# Minibinder mutations against an HTH AsnC-type domain-containing protein

The site on this HTH AsnC-type domain-containing protein posed two chemical problems side by side. A strand edge offered backbone groups for hydrogen bonding, while the adjoining helix mixed greasy leucines with polar side chains and an arginine. A binder had to fit both surfaces at once.

Target sequence: MDSVDKTIVDLLKKNSRIKVKEIAQIVNMSAPAISQRIIKLEESGVIDVFTIKINYNALGMSIHQFIHVKMIQMSHKNYLNFVEKYSKNVINHYRISGDTCYMLETRFNTNEELTDFLRKLNIYANYKVNTVISVLK

Starting binder sequence: QVIIKEATDEDLDEALALHLAIAKALAEDDDDDDDDDDKYVTVTLWVKNKNGRPHLELFYEKKQ

The predicted pose of the binder on its target:
Amino acid sequence: MDSVDKTIVDLLKKNSRIKVKEIAQIVNMSAPAISQRIIKLEESGVIDVFTIKINYNALGMSIHQFIHVKMIQMSHKNYLNFVEKYSKNVINHYRISGDTCYMLETRFNTNEELTDFLRKLNIYANYKVNTVISVLK
Amino acid sequence: QVIIKEATDEDLDEALALHLAIAKALAEDDDDDDDDDDKYVTVTLWVKNKNGRPHLELFYEKKQ
């Protein structure tokens, strides 16, 4: 990945709606050349996906937790299947090192939805719940 | 610290409600000069499965 590719990624990271023509002007290249570089960045997997950052509070999903999960079952498959059923509420899911096996970041609309999730999670795991106080970045 | 052995579903609901109330107090961290109130530093809820039964530990720390 050369310096032009790094510039393209930085510009898209700041504003993915930037026009290819504008990128081309910034790096003094043709718009077709920039378009081809973006395609290669996607094909190589450097650009994983074009997506959006969601304001979950504006959607009414202000109930925001990190959950440290320690498996109580030897097989993790049932836990993983359970979490997949909540894909709407699970913002991020990590396998982590240390005393716990997984980290979940979740968003819910109501306390009752969170409580229901936590009750079912206890079938598969012990866990520690921390509530996000504020998002700083 | 609150510990509840062999917790019911209602116990979990109540522990979570307290956890969230304390978290809300933390989020409302105001520099209000009314410092006689017990304000919180943190809150954590542990939920463990002990032989198919929930075991709850709610930890919170006050500033004083």
């Amino acid at each position: 990945m050369d310096s032009v590719d790094k510039t393209i990624v930085d510009l898209l990271k700041k504003n993915s709606r930037i026009k290819v023509k504008e990128i081309a002007q910034i790096v003094n290249m043709s718009a077709p050349a920039i378009s081809q570089r973006i395609i290669k960045l996607e094909e190589s997997g450097v650009i994983d996906v074009f997506t959006i950052k969601i304001n979950y509070n504006a959607l009414g999903m202000s109930i925001h937790q990190f959950i440290h999960v320690k498996m109580i079952q030897m097989s993790h498959k049932n836990y993983l299947n359970f979490v997949e059923k909540y894909s709407k509420n699970v913002i991020n899911h990590y396998r982590i090192s240390g005393d716990t096996c997984y980290m979940l970041e979740t968003r819910f609309n109501t306390n009752e939805e969170l409580t229901d999730f936590l009750r079912k999670l206890n079938i598969y795991a012990n866990y520690k719940v921390n509530t996000v106080i504020s998002v700083l970045k | 610290q609150v510990i509840i052995k062999e917790a019911t579903d209602e116990d979990l609901d109540e522990a979570l409600a307290l956890h969230l109330a304390i978290a809300k107090a933390l989020a409302e961290d105001d520099d209000d000069d009314d410092d006689d109130d017990d304000k919180y530093v943190t809150v954590t809820l542990w939920v463990k499965n002990k032989n198919g039964r929930p075991h709850l530990e709610l930890f919170y720390e006050k500033k004083q």

Nothing was measured in a lab: structures and outcomes alike came from prediction.

The starting binder laid its first helix across the site and paired its second strand with the target's edge. Each variant was made from, and compared with, the best design so far, called the template. All mutations were in the binder.

## 1. p.Leu16Met + p.Ala23Val + p.Leu26Pro + p.Val47Ala

On the binder's helix, Leu16 touched target Leu114, Thr115 and Leu118, Ala23 touched Thr131, and Leu26 touched Ile133. Strand residue Val47 lay against target Asn122 and Tyr127, sharing backbone hydrogen bonding with the latter.

The variant scored below the template and had no reliable pose. Proline may have disrupted the helix, but the four effects could not be separated.

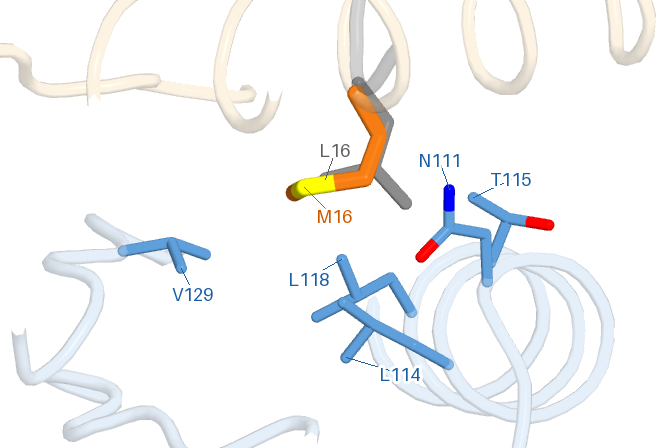
p.Leu16Met by target Leu114, Thr115 and Leu118, with the old side chain gray, the new one orange and target residues blue. Dashes in these pictures mark polar contacts in a single prediction; the description keeps to bonds found in a majority of the models.

## 2. p.Leu16Val

Binder Leu16, which spanned target Leu114, Thr115 and Leu118, was shortened with no other change.

Computed binding went up, and this became the template. Val16 touched only Leu114, which binder Leu20 now reached too. The smaller side chain may have let the helix settle more comfortably.

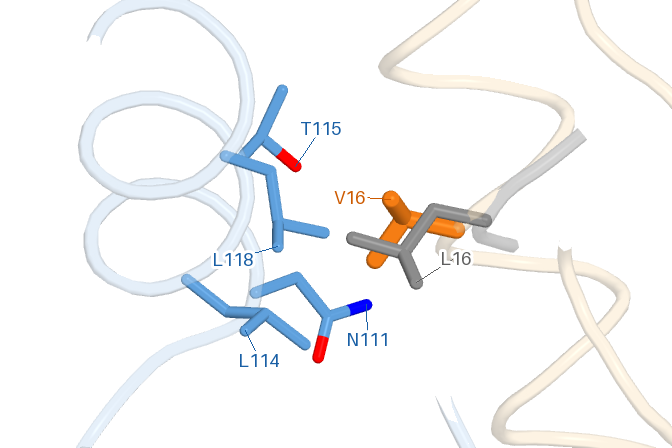
p.Leu16Val near target Asn111, Leu114, Thr115 and Leu118.

## 3. p.Asp9Gln + p.Pro54His

Asp9, early in the binder's helix, formed a salt bridge with target Arg119. Pro54, in the third strand, grazed target Asn122.

The pair came out far behind in the prediction, with no dependable placement. Losing the charge pairing or the proline's rigidity could have contributed.

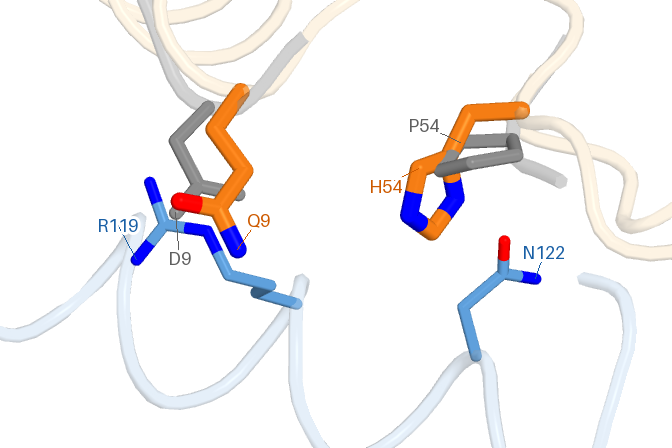
p.Asp9Gln + p.Pro54His with target Arg119 and Asn122.

## 4. p.Leu45Glu

Leu45, in the binder's pairing strand, was hydrogen-bonded backbone to backbone with target Val129.

Glutamate was predicted to bind far worse, and the pose became uncertain. It could in principle make the same backbone bond, so the likely trouble was a charge in greasy surroundings near target Leu118 and Val129.

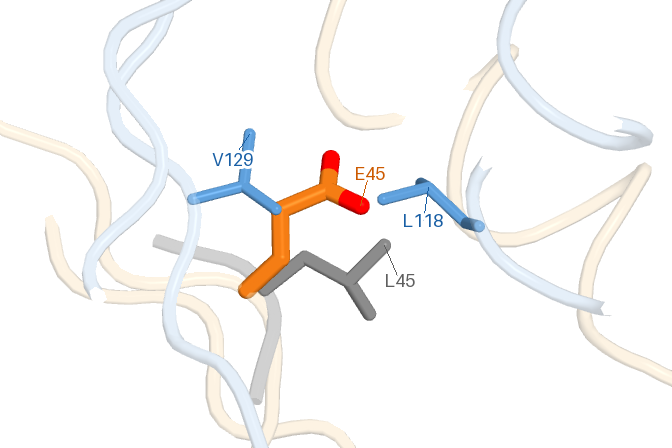
p.Leu45Glu near target Leu118 and Val129.

## 5. p.Leu12Ile + p.Ala27Val

In the binder's helix, Leu12 rested on target Thr115 and Arg119, while Ala27 just brushed Ile133.

This variant scored far below the template. Val27 made fuller contact with Ile133, but Ile12 lost Arg119 and only skimmed Thr115. Isoleucine branches closer to the backbone and perhaps lacked leucine's reach, though neither mutation was tested alone.

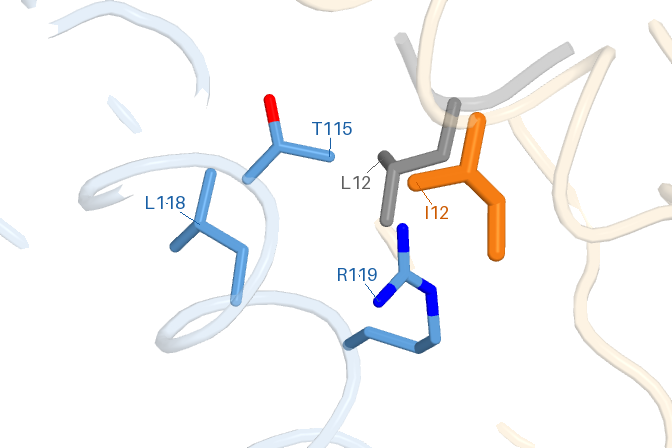
p.Leu12Ile by target Thr115, Leu118 and Arg119.

## 6. p.Gln1Glu + p.Thr8Gly + p.Asp9Glu + p.Val16Leu

Binder loop residues Gln1 and Thr8 had no lasting target contact. Asp9 paired with target Arg119, and Val16 touched Leu114.

Computed binding went down. Glu1 and Gly8 stayed clear of the target, Glu9 lost Arg119, and Leu16 regained Thr115 and Leu118. The result agreed with variant 2's preference for valine, although the other mutations may have mattered too.

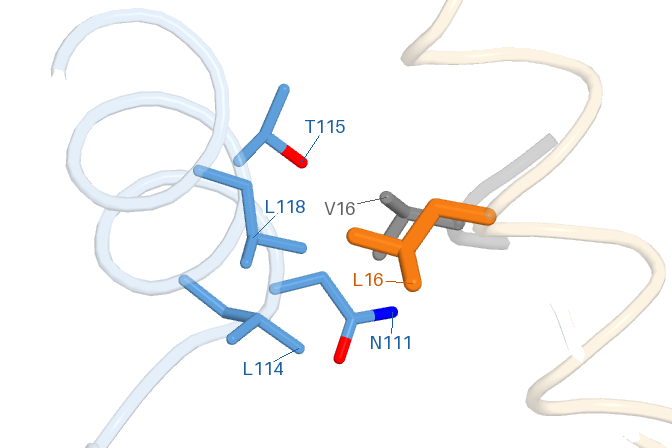
p.Val16Leu near target Leu114, Thr115 and Leu118.

## 7. p.Ala27Ile + p.Asn49Asp

Binder Ala27 lightly touched target Ile133. Strand residue Asn49 lay against target Ile72 and hydrogen-bonded to the Asn122 backbone, while its own backbone bonded to Asn126.

The variant was expected to be a much weaker binder. Ile27 leaned on Ile133, and Asp49 kept Ile72 and Asn126 but lost the Asn122 bond. Binder Asp9 also stopped packing against Arg119. Aspartate cannot donate a hydrogen bond as an amide does, a plausible cost, though added bulk at position 27 could also have hurt.

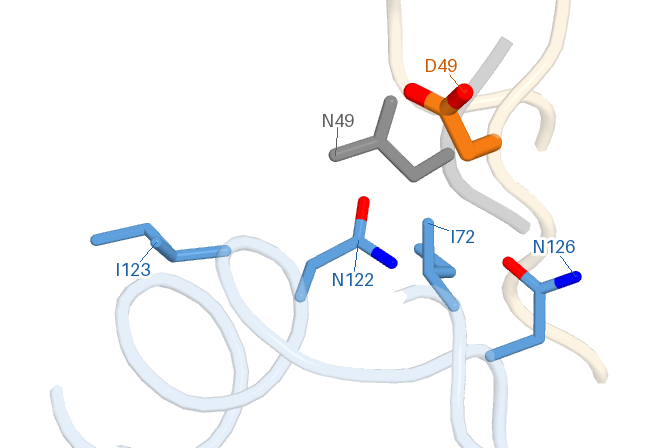
p.Asn49Asp with target Ile72, Asn122 and Asn126.

## 8. p.Val47Pro + p.Lys48Ala

Binder Val47 paired with the backbone of target Tyr127, and neighbouring Lys48 lay against Asn126.

The prediction put this variant far behind and gave it no trustworthy pose. Proline lacks a backbone NH and probably spoiled the strand pairing, although the lysine's removal was not assessed separately.

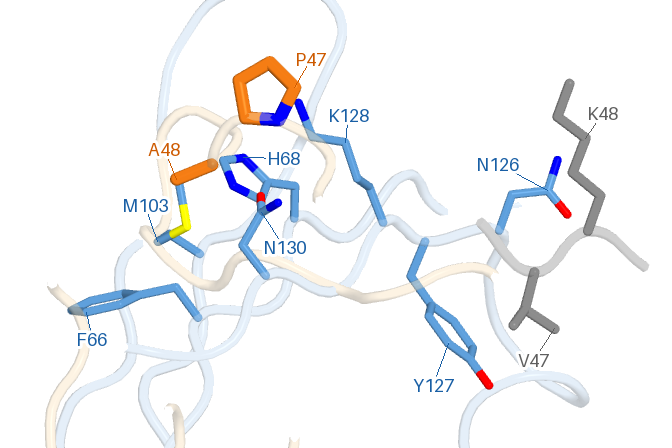
p.Val47Pro + p.Lys48Ala laid onto the template's pose, near target Asn126, Tyr127 and Lys128.

## 9. p.Leu26Ile + p.Glu28Arg + p.Asp37Pro + p.Lys50Ile

Binder Leu26 touched target Ile133. Glu28 in the helix, Asp37 in a loop and Lys50 in the pairing strand made no consistent target contact.

The variant scored above the template, and all four mutations were carried forward. Ile26 kept the greasy contact with Ile133, and the other three still had none, so the contacts did not explain the gain.

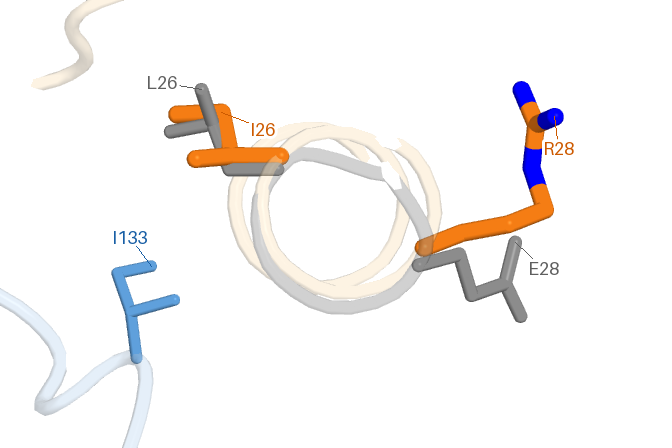
p.Leu26Ile + p.Glu28Arg with target Ile133.

## 10. p.Asp9Leu + p.Leu12Arg + p.Thr44Asn + p.Asn49Leu

Binder Asp9 bridged to target Arg119, and Leu12 now covered Thr115, Leu118 and Arg119. Thr44 touched target Lys128 and hydrogen-bonded to Asn130, while Asn49 engaged Ile72, Asn122 and Asn126.

Computed binding fell steeply, and no convincing pose emerged. Arg12 would have brought like charges together beside Arg119, and Leu49 had no side-chain donor, but no single cause could be assigned.

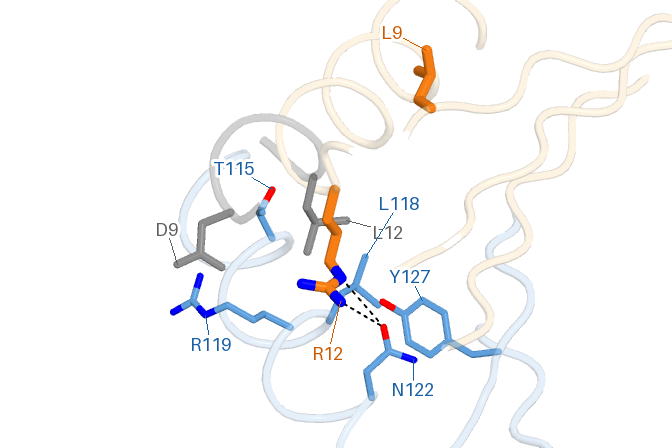
p.Leu12Arg + p.Asp9Leu near target Thr115, Leu118 and Arg119.

## 11. p.Leu12Gln + p.Leu20Asn + p.Val47Phe + p.Lys48Leu

Binder Leu12 sat on target Thr115, Leu118 and Arg119, and Leu20 on Ile63, Asn111 and Leu114. Val47 and Lys48 met target Asn122, Asn126 and Tyr127.

This set was predicted to bind far worse and could not be placed with confidence. Two amides probably covered the greasy patch poorly, and phenylalanine may have crowded the strand.

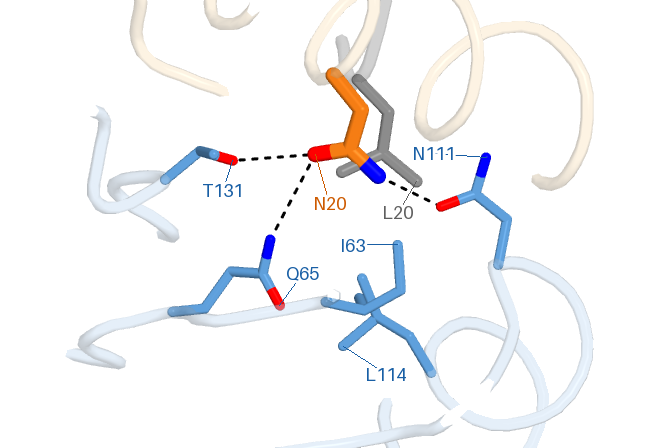
p.Leu20Asn by target Ile63, Asn111 and Leu114.

## 12. p.Asp9Glu + p.Leu20Tyr

Binder Asp9 held its salt bridge to target Arg119, and Leu20 nestled among Ile63, Asn111 and Leu114.

The variant came out behind in the prediction. Glu9 kept the bridge, while Tyr20 traded Leu114 for Thr131. Binder Val16 shifted from Thr115, which it had recovered in the template, to Asn111, and His19 gained target Asn130. The ring may have nudged the helix aside, though its effect was not isolated.

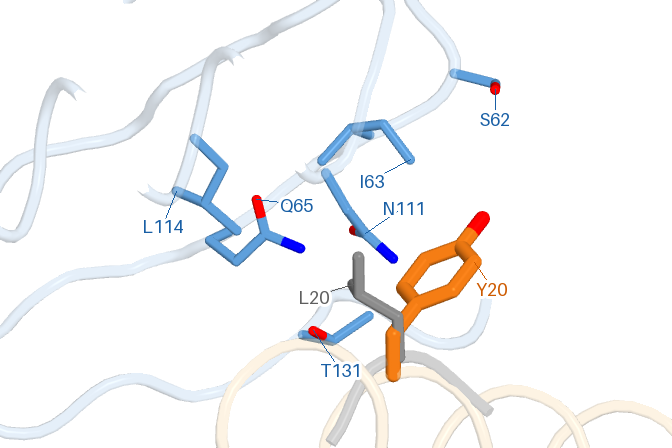
p.Leu20Tyr near target Ile63, Asn111, Leu114 and Thr131.

## 13. p.Val47Ile

Binder Val47, set against target Asn122 and Tyr127, was lengthened by one carbon.

It scored far below the template. Ile47 kept both partners and the backbone bond to Tyr127, so the contacts left the drop unexplained. A tight limit on space was one possibility.

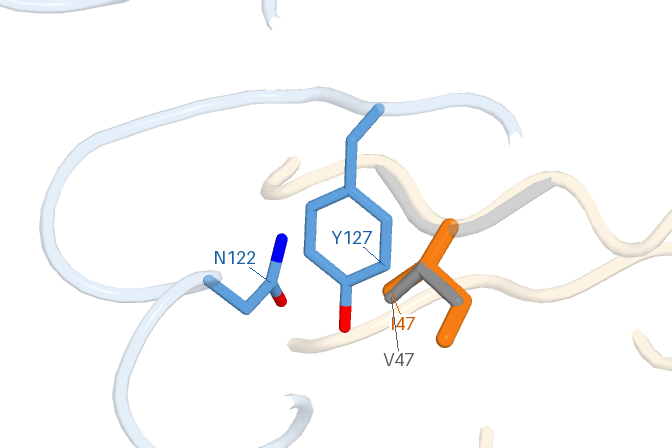
p.Val47Ile with target Asn122 and Tyr127.

## 14. p.Leu45Met

Binder Leu45 met the target through its backbone bond to Val129.

Methionine was expected to give a weaker binder. It kept that bond and added packing against Val129. Together with variant 4, this suggested that leucine's branched shape mattered as well as its greasiness.

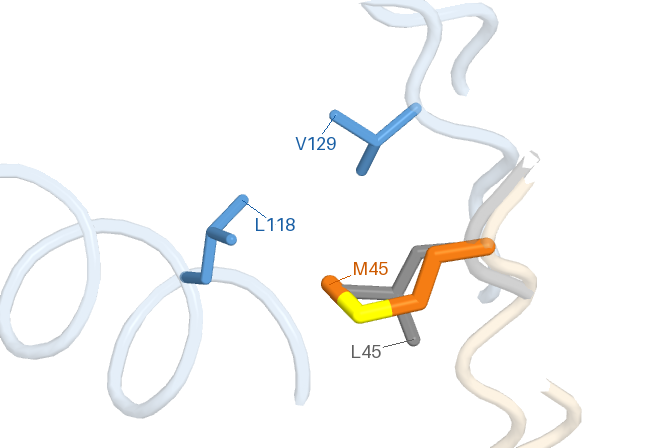
p.Leu45Met near target Leu118 and Val129.

## 15. p.Asp9Leu

Binder Asp9, the salt-bridge partner of target Arg119, was replaced on its own.

Computed binding dropped. Leu9 only grazed Arg119 and Asn122, while binder Val43 and Asn49 gained hydrogen bonds to target Asn130 and Asn126, respectively. Aspartate apparently suited this spot beside a positive charge better than a hydrocarbon did.

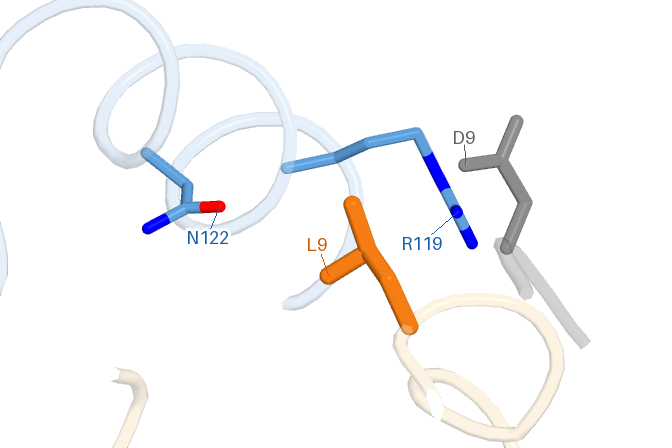
p.Asp9Leu by target Arg119 and Asn122, with the old binder laid onto the new pose.

## 16. p.Asp13Arg + p.Trp46Phe

Helix residue Asp13 of the binder also formed a salt bridge with target Arg119. Trp46, on the pairing strand, lay against target Lys128.

The pair was predicted to bind better and became the template. Phe46 stayed on Lys128, Arg13 just brushed Thr115, and the bridges from both positions 9 and 13 disappeared. Binder His19 gained packing against target Asn130, and the Val43 backbone hydrogen-bonded to it. A better fit along the strand may have outweighed the lost charge pairs, but neither mutation could be credited alone.

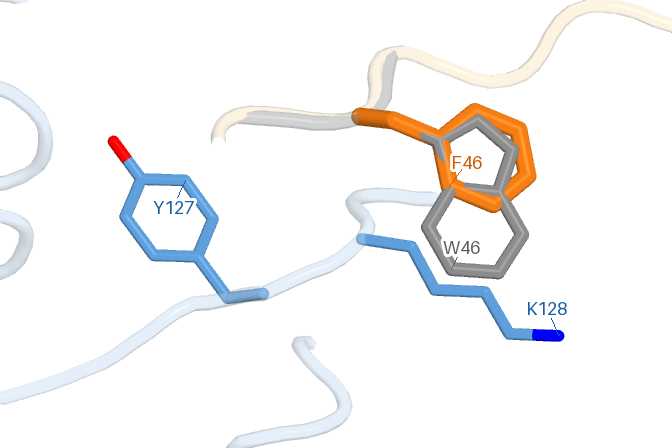
p.Trp46Phe with target Tyr127 and Lys128.

## 17. p.Val16Trp

Binder Val16 made compact contact with target Leu114 and Thr115.

Tryptophan scored below the template. It spread over target Gln65, Asn111, Leu114, Thr115 and Val129, hydrogen-bonding to Asn111, and the Asp9 salt bridge returned. However, binder Leu20 lost Ile63, Asn111 and Leu114, suggesting that the large ring displaced its neighbour.

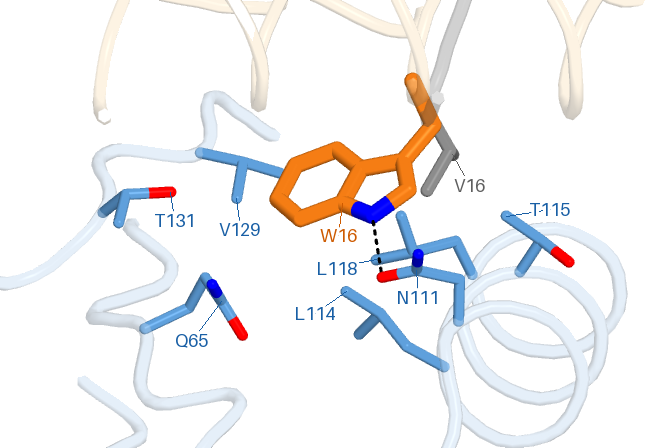
p.Val16Trp among target Gln65, Asn111, Leu114, Thr115 and Val129.

## The final design

Variant 16 was the best overall, with a confidently modelled interface and a score far above the start. It carried p.Asp13Arg + p.Leu16Val + p.Leu26Ile + p.Glu28Arg + p.Asp37Pro + p.Trp46Phe + p.Lys50Ile.

Final binder sequence: QVIIKEATDEDLREAVALHLAIAKAIARDDDDDDDDPDKYVTVTLFVKNINGRPHLELFYEKKQ

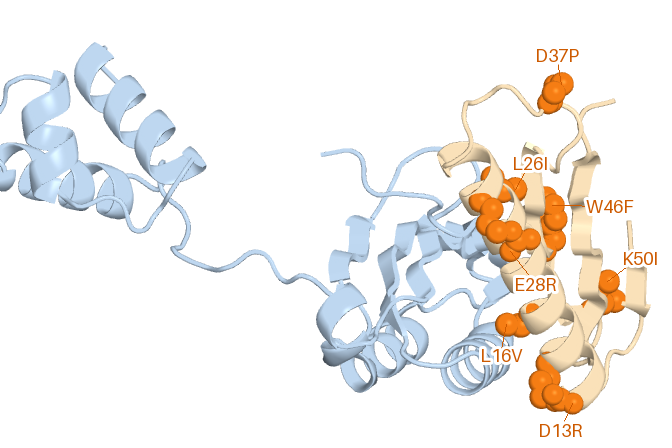
The final complex, with the target pale blue, the binder pale orange and side chains that differ from the start as orange spheres.

## What this target wants from a binder

The predictions favored a strand paired with the target's edge, with binder Leu45 opposite Val129 and Val47 opposite Tyr127. Both were sensitive even to conservative replacement. Around them, the best design had Val43 and Thr44 hydrogen-bonded to target Asn130, aromatic Phe46 on Lys128, Lys48 on Asn126, and the Asn49 amide bonded to the Asn122 backbone.

On the binder's helix, they favored modest aliphatic side chains: Leu12 on target Thr115 and Arg119, small Val16 and Leu20 on Leu114, and Ile26 on Ile133. Binder His19 and Ala23 met target Thr131. Aspartate was preferred to leucine at position 9, although the best design needed no salt bridge to Arg119.

The predictions argued against bulk at binder positions 16 and 47 and a negative charge at 45. Less certainly, because these came in combinations, they disfavored polar residues at 12 and 20, proline in the paired strand, larger residues at 27 and loss of the amide at 49. Extra contacts did not by themselves improve computed binding.